Client: What surface of the target does this nanobody cover? The target is an HTH MarR-type domain-containing protein, and these are the sequences.

Target: MTTQDSTPPAVNENPRRTPPQDDPTPALERFLTYRLHVLNKITDRETNRAYLSDCGIPLGEARCLAAIGRYAPLSVNDLARAANLNKGQASRSAQALVDRGLVEKALSASDGRGVVLTPTQAGMAHYQRIIALIARRNEEIFGCLDAAEQTALGGMLDRLIEHLQDREDRAGDDDS

Starting nanobody: EVQLVESGGGLVQAGGSLRLSCVASGIISSDAKLAWYRQPPGNERDWVATINGDFTWYADSVKGRFTVSRDNAKNTLYLQMNSLEPEDTATYYCWDYDRPIWGQGTLVTVSS

Structure prediction before any mutation:
């Protein structure tokens, strides 16, 4: 039986380390944006190393090839949108992939809209390796969650992305 | 609701040929991106070939031996497999990139 301790604490010998959870201002690390940043930082090094070792191309180029393999034929502007890059970055990554023999540029014969990007035979084979790597990385990163949790997380991520892209598209239209 | 049903598998001797079919229960757009994958016994699924409009792509291991094609009037995807090797033994699946649901597949066994 432990009775309450009525002895006042001695002069400030040990300040408390942690504030109460009901603090009206959330601690920095409780913000979802901070948690997303931490997650990305923890995983980025391993992800980049995996792309270089397993696919032989840097992460940035691999992301562009993934978008091209999934959505081809597409313009450089479409690539920029799909890979979350500005047009200059997308153009340089597309050219790097062309120089590697993984992507080709062609004129859009059907629409006459200019240059479109398609994977070469080697590019499509690389795309397949990239998709397999992404699947392995998803298991390594998210495998602590069960299937229902992963499905719920995916749905929440999809809603967030759609919401933010709608806002970005309106801002981009204003700029043009 | 839409199902992709593979058929045409069977036992064939090395050097032989086989044509696989994949029929969709719903309408597949003429510009849909479709593919063949295969799963060798005890291994992961491997990409074989992709078709999108006039564009075709092949894994290195099948290039020159396999031909992917489609008949839009019959709503059917084909894989013509020539010069078959024992390493081609696998369950073959068709795939629609916009509806990523796997069917039962069709087993191809290539004996030496």
């Amino acid at each position: 039986m432990t009775t309450q301790d009525s002895t006042p604490p001695a002069v400030n010998e040990n300040p408390r380390r942690t504030p109460p959870q009901d603090d009206p201002t959330p601690a920095l690390e409780r913000f979802l944006t901070y948690r997303l940043h931490v997650l990305n930082k923890i995983t980025d090094r391993e992800t980049n190393r995996a792309y270089l070792s397993d696919c032989g191309i840097p992460l940035g180029e691999a992301r562009c090839l993934a978008a091209i393999g999934r959505y081809a034929p597409l313009s450089v502007n479409d690539l920029a949108r799909a890979a979350n890059l500005n047009k200059g970055q997308a153009s340089r990554s597309a050219q790097a992939l062309v120089d590697r023999g993984l992507v080709e540029k062609a004129l859009s014969a059907s629409d006459g809209r200019g240059v479109v990007l398609t994977p070469t035979q080697a590019g499509m084979a690389h795309y397949q390796r990239i998709i397999a790597l992404i699947a392995r990385r998803n298991e390594e990163i998210f495998g602590c969650l069960d299937a229902a949790e992963q499905t719920a997380l995916g749905g929440m991520l999809d809603r967030l992305i759609e919401h933010l892209q709608d806002r970005e598209d309106r801002a981009g239209d204003d700029d043009s | 609701e839409v199902q992709l049903v593979e058929s045409g598998g069977g036992l064939v001797q090395a050097g032989g040929s086989l044509r696989l079919s994949c029929v969709a229960s719903g309408i597949i757009s003429s510009d849909a991106k479709l593919a063949w994958y295969r799963q060798p016994p005890g291994n992961e699924r491997d990409w074989v070939a992709t078709i999108n409009g006039d564009f075709t792509w092949y894994a290195d291991s099948v290039k020159g031996r396999f031909t992917v094609s489609r008949d839009n009037a019959k709503n059917t995807l084909y894989l013509q497999m020539n010069s078959l090797e024992p390493e081609d033994t696998a369950t073959y699946y068709c795939w629609d990139y916009d509806r990523p649901i796997w069917g039962q597949g069709t087993l191809v066994t290539v004996s030496s």

Consultant: It covers a helix end and loop at target G69 to A72, a strand at T118 and P119, and a helix face from Q121 to Q128. Numbering is sequential along each chain, with no antibody scheme. All structures and binding effects here are computed, and none is measured. Each mutant is compared with the template, the best design so far.

Client: What does Y97W do in the binder's CDR3?

Consultant: The predicted effect is strongly negative. Y97 packs against target Y127 and hydrogen-bonds to Q128, whereas the mutant has no reliable pose. Tryptophan lacks the hydroxyl and has a larger ring, which this template may not accommodate.

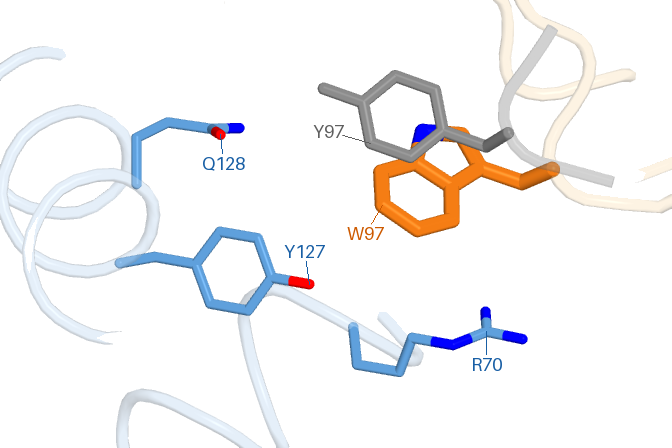
Y97W beside target R70, Y127 and Q128, with the old side chain gray, the new one orange and target residues blue. Throughout, dashed lines are the polar contacts of just the one model drawn; the text follows the consensus of the predictions, so the two can differ.

Client: And N52K, in CDR2?

Consultant: It ranks about level, so the template stays. N52 hydrogen-bonds to the backbone of target A72. Lysine instead lies against A72 and P73, and binder F55 also reaches P73. The added packing may just offset the lost bond.

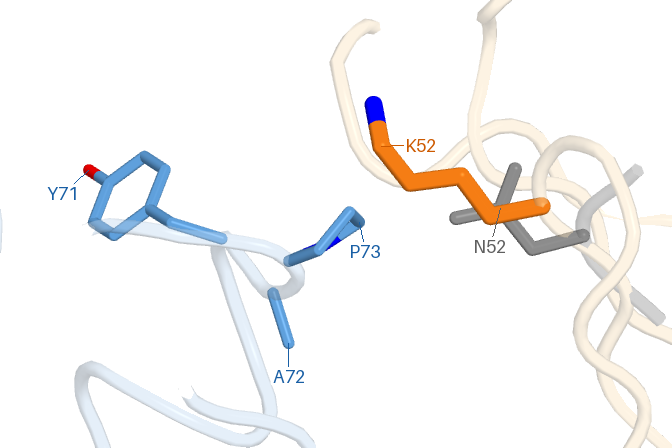
N52K with target Y71, A72 and P73.

Client: How about Y97G?

Consultant: That is predicted to be severely damaging. Glycine has no side chain to meet target Y127 or Q128, and it may loosen CDR3 as well. No convincing pose emerges.

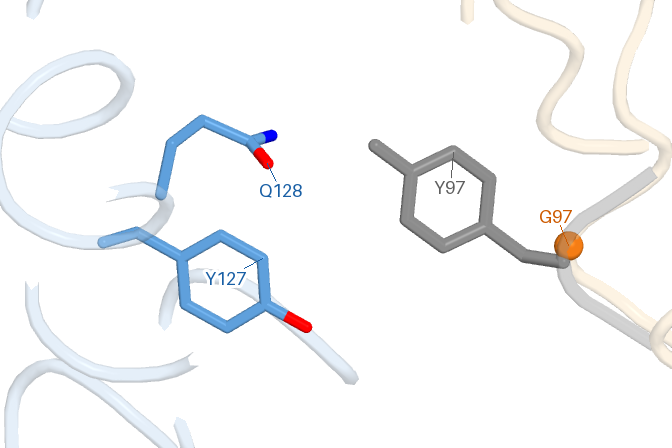
Y97G laid onto the template's pose, near target Y127 and Q128.

Client: What happens with Y58S in CDR2?

Consultant: The mutant ranks far lower, with no dependable placement. Y58 bonds to target Q121 through its backbone, which serine also has, so the contact doesn't explain the loss. The ring may support the local structure.

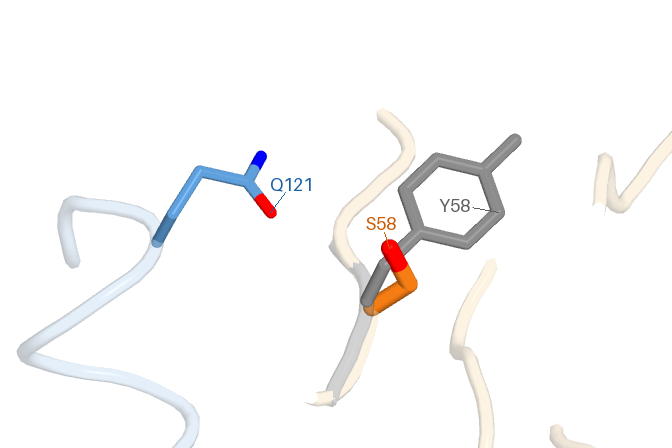
Y58S laid onto the template's pose, near target Q121.

Client: And T50S, also in CDR2?

Consultant: It is expected to be a weaker binder. T50 only grazes target Q128, yet with serine the pose becomes uncertain. The missing methyl group might help position neighbouring side chains.

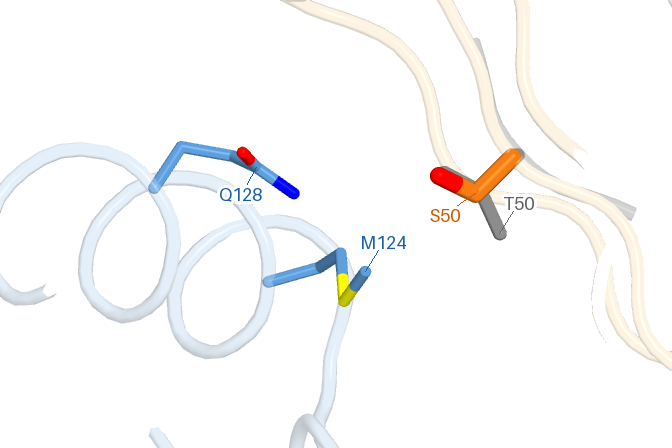
T50S with target M124 and Q128.

Client: What about K33W in CDR1?

Consultant: Its predicted effect is very negative. K33 hydrogen-bonds to the backbone of target G69 and R70, while the tryptophan mutant finds no trustworthy pose. A broad, rigid ring is probably hard to fit against that helix end.

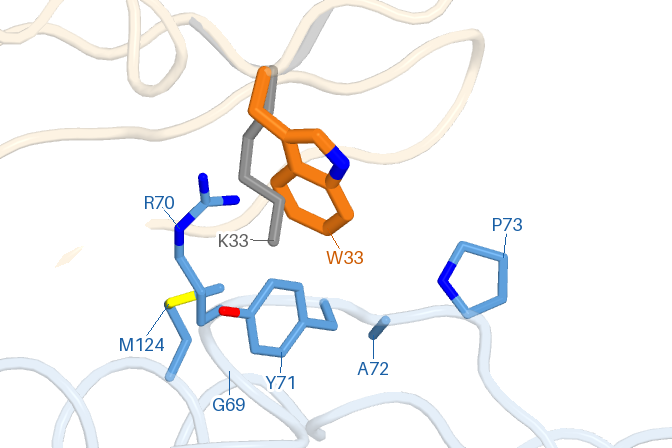
K33W laid onto the template's pose, beside target G69 to P73 and M124.

Client: How does P100K fare in CDR3?

Consultant: It ranks much lower. P100 makes no lasting contact with the target, so lost contacts cannot account for the mutant's unreliable pose. Proline may hold CDR3 in a useful shape.

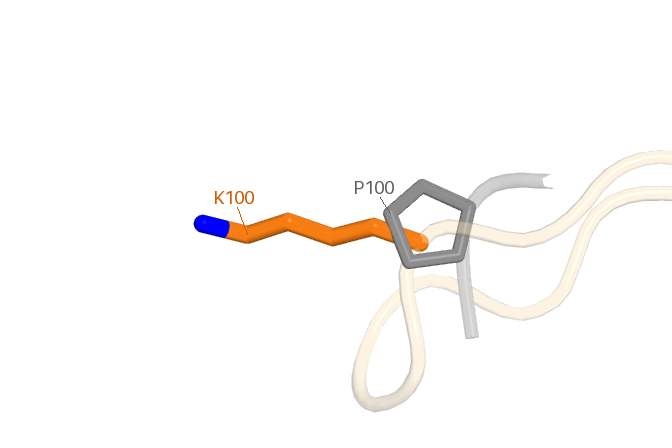
P100K, with no target residue close enough to be drawn.

Client: And D98Q in the same loop?

Consultant: The substitution is predicted to be highly damaging. D98 forms a salt bridge with target R70, and neutral glutamine leaves the pose unsettled. That suggests the charge pair helps anchor CDR3.

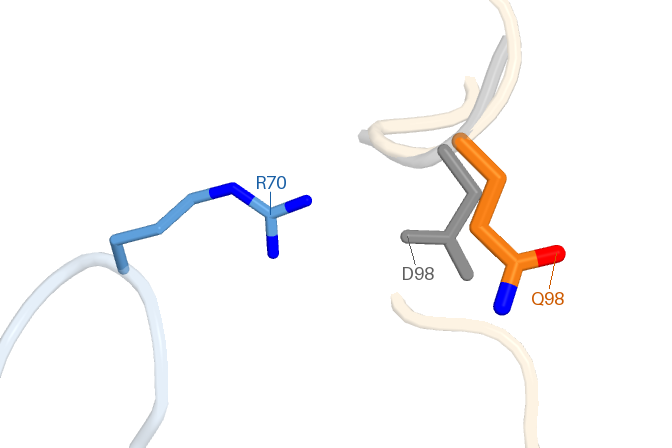
D98Q laid onto the template's pose, near target R70.

Client: What does K33M do?

Consultant: It is predicted to be advantageous and becomes the template. Lysine's bonds to the backbone of target G69 and R70 give way to methionine packing against R70. Methionine is slim and flexible, unlike tryptophan, and it plausibly helps by removing a positive charge from beside the arginine.

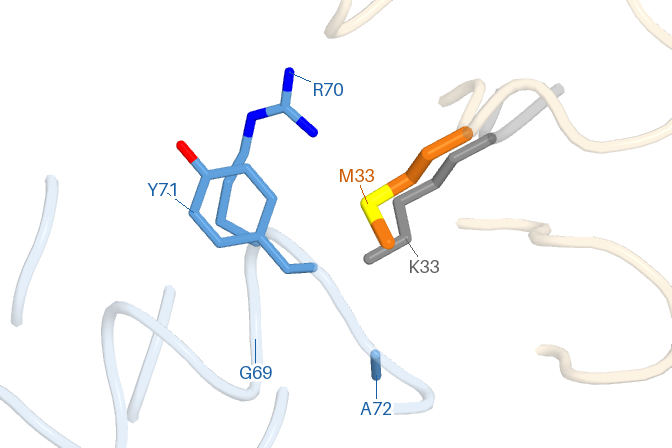
K33M with target G69, R70, Y71 and A72.

Client: And N52K on this template?

Consultant: Here the mutant ranks higher, so K52 is carried forward with M33. Asparagine bonds only to the backbone of target A72, but lysine reaches that of R70, Y71 and A72, and binder M33 gains contact with target M124. Carbonyls exposed at a helix end suit an ammonium group, apparently enough to outweigh R70's nearby positive charge. Earlier, binder K33 was bonded to this stretch, which may be why a second lysine added nothing.

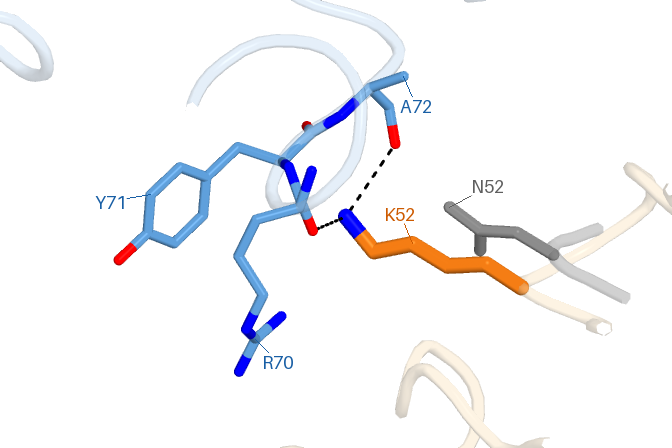
N52K with target R70, Y71 and A72.

Client: What about F55R in CDR2?

Consultant: It is predicted to be tolerated, without a gain, and F55 stays. Phenylalanine rests on target P73 and T118. Arginine keeps T118 and trades P73 for a salt bridge to target E104, seemingly an even exchange.

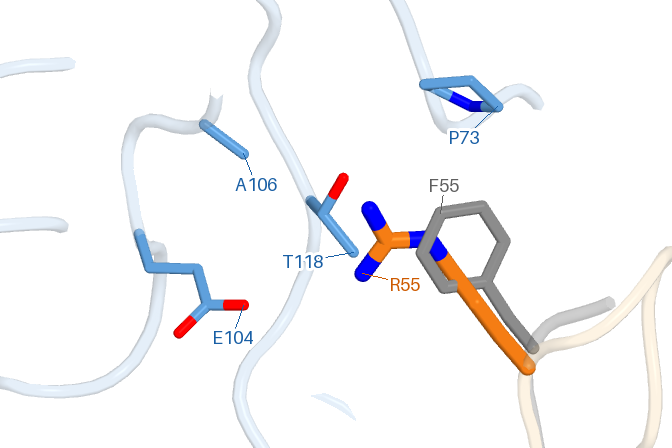
F55R with target P73, E104, A106 and T118.

Client: How does Y97M compare?

Consultant: The predicted effect is neutral, leaving the template unchanged. By now Y97 packs against target R70 as well as Y127, and still bonds to Q128. Methionine keeps the R70 packing and adds a backbone hydrogen bond to that residue, but loses Y127 and Q128, while binder M33 loses target M124. In this setting, the tyrosine's bond to Q128 looks dispensable.

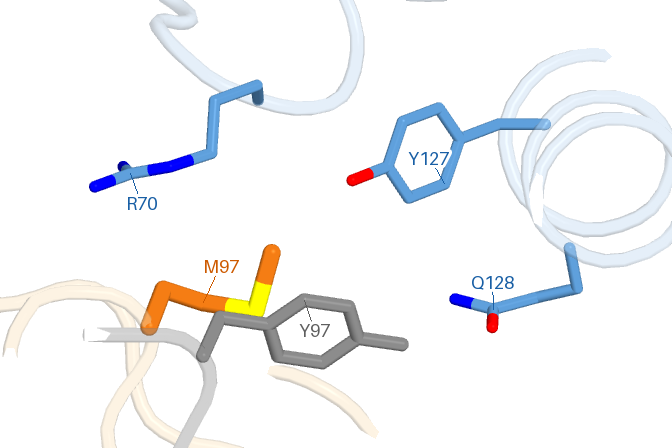
Y97M with target R70, Y127 and Q128.

Client: And K52R?

Consultant: It ranks about the same, so lysine remains. Arginine retains the backbone bonds to target R70 and A72 and packs against Y71 instead of bonding to it. Both side chains bring a positive charge close to R70, and either seems able to serve this loop.

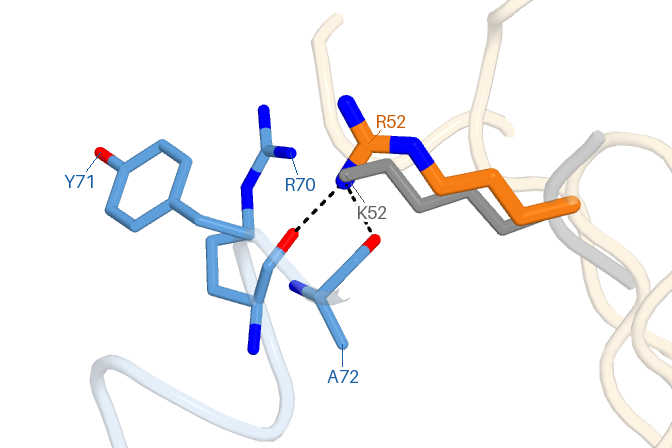
K52R with target R70, Y71 and A72.

Client: What does Y97W do with M33 and K52 present?

Consultant: This mutant is expected to be a stronger binder and becomes the template. Tryptophan gives up tyrosine's bond to target Q128, keeps the packing against R70 and Y127, and extends to I131. Its larger ring probably covers more nonpolar surface. The same substitution ranks far lower in the starting design, so it appears to depend on M33, K52 or both; these mutants don't tell us which.

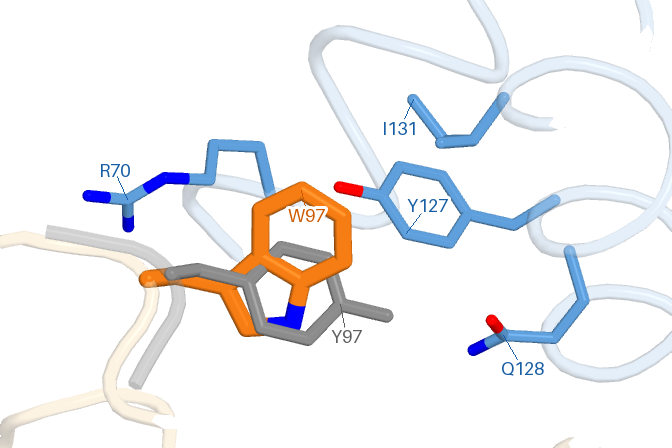
Y97W with target R70, Y127, Q128 and I131.

Client: And D98P?

Consultant: The predicted effect is negative, and D98 is kept. The salt bridge to target R70 dwindles to a faint touch, and binder W97 loses target Y127, although binder K52 gains packing against A72. As with glutamine, losing the negative charge is a likely cause, and proline may also reshape the loop.

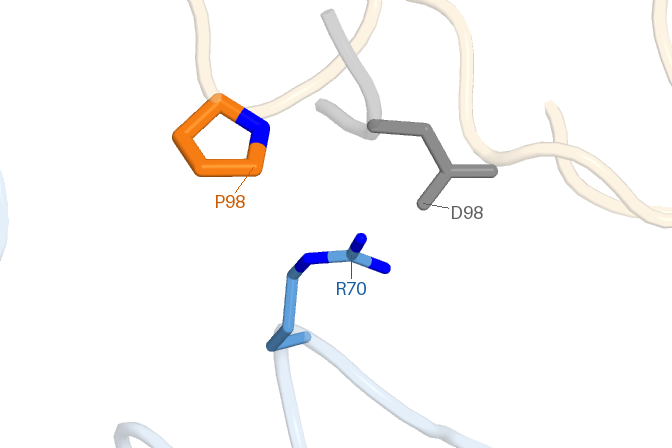
D98P near target R70, with the template laid onto the mutant's pose.

Client: Which design comes out best overall?

Consultant: The one carrying K33M, N52K and Y97W. It ranks far higher than the start, and its interface is predicted with confidence.

Final nanobody: EVQLVESGGGLVQAGGSLRLSCVASGIISSDAMLAWYRQPPGNERDWVATIKGDFTWYADSVKGRFTVSRDNAKNTLYLQMNSLEPEDTATYYCWDWDRPIWGQGTLVTVSS

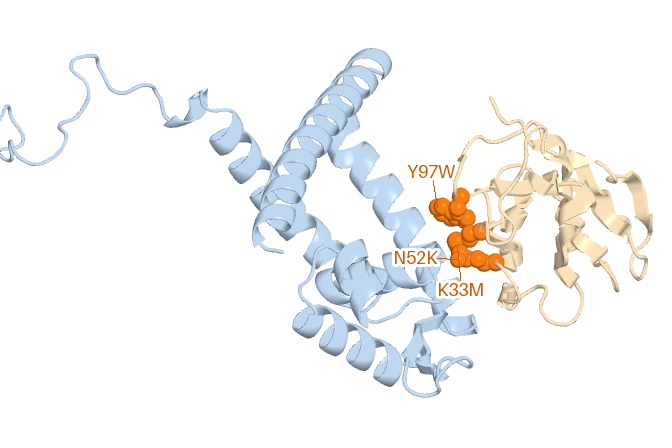
The whole final complex, with the target pale blue, the binder pale orange and the side chains that differ from the start as orange spheres.

Client: So what does this target want from a binder?

Consultant: The predictions favor surrounding target R70 with an acid at binder position 98 and nonpolar side chains at 33 and 97. Flexible M33 lies against target G69, R70, M124 and Y127, and W97 against R70, Y127 and I131. With methionine at 33, position 52 suits a long, positive hydrogen-bond donor directed at the backbone around target A72. Tryptophan at 97 is favored only in the design that has both. Position 55 accepts phenylalanine or arginine.

The rest of the interface persists from the start. Binder Y37 and W47 meet the helix around target Q128, W57 covers P119, Q121 and M124, and the backbones of T56 and Y58 bond to Q121. Of these, only Y58 is varied, so the others' preferences are unknown.

The predictions argue against a bulky ring at 33, glycine at 97 and loss of the acid at 98. They also favor keeping binder T50, Y58 and P100, whose side chains seem to matter more than their contacts suggest.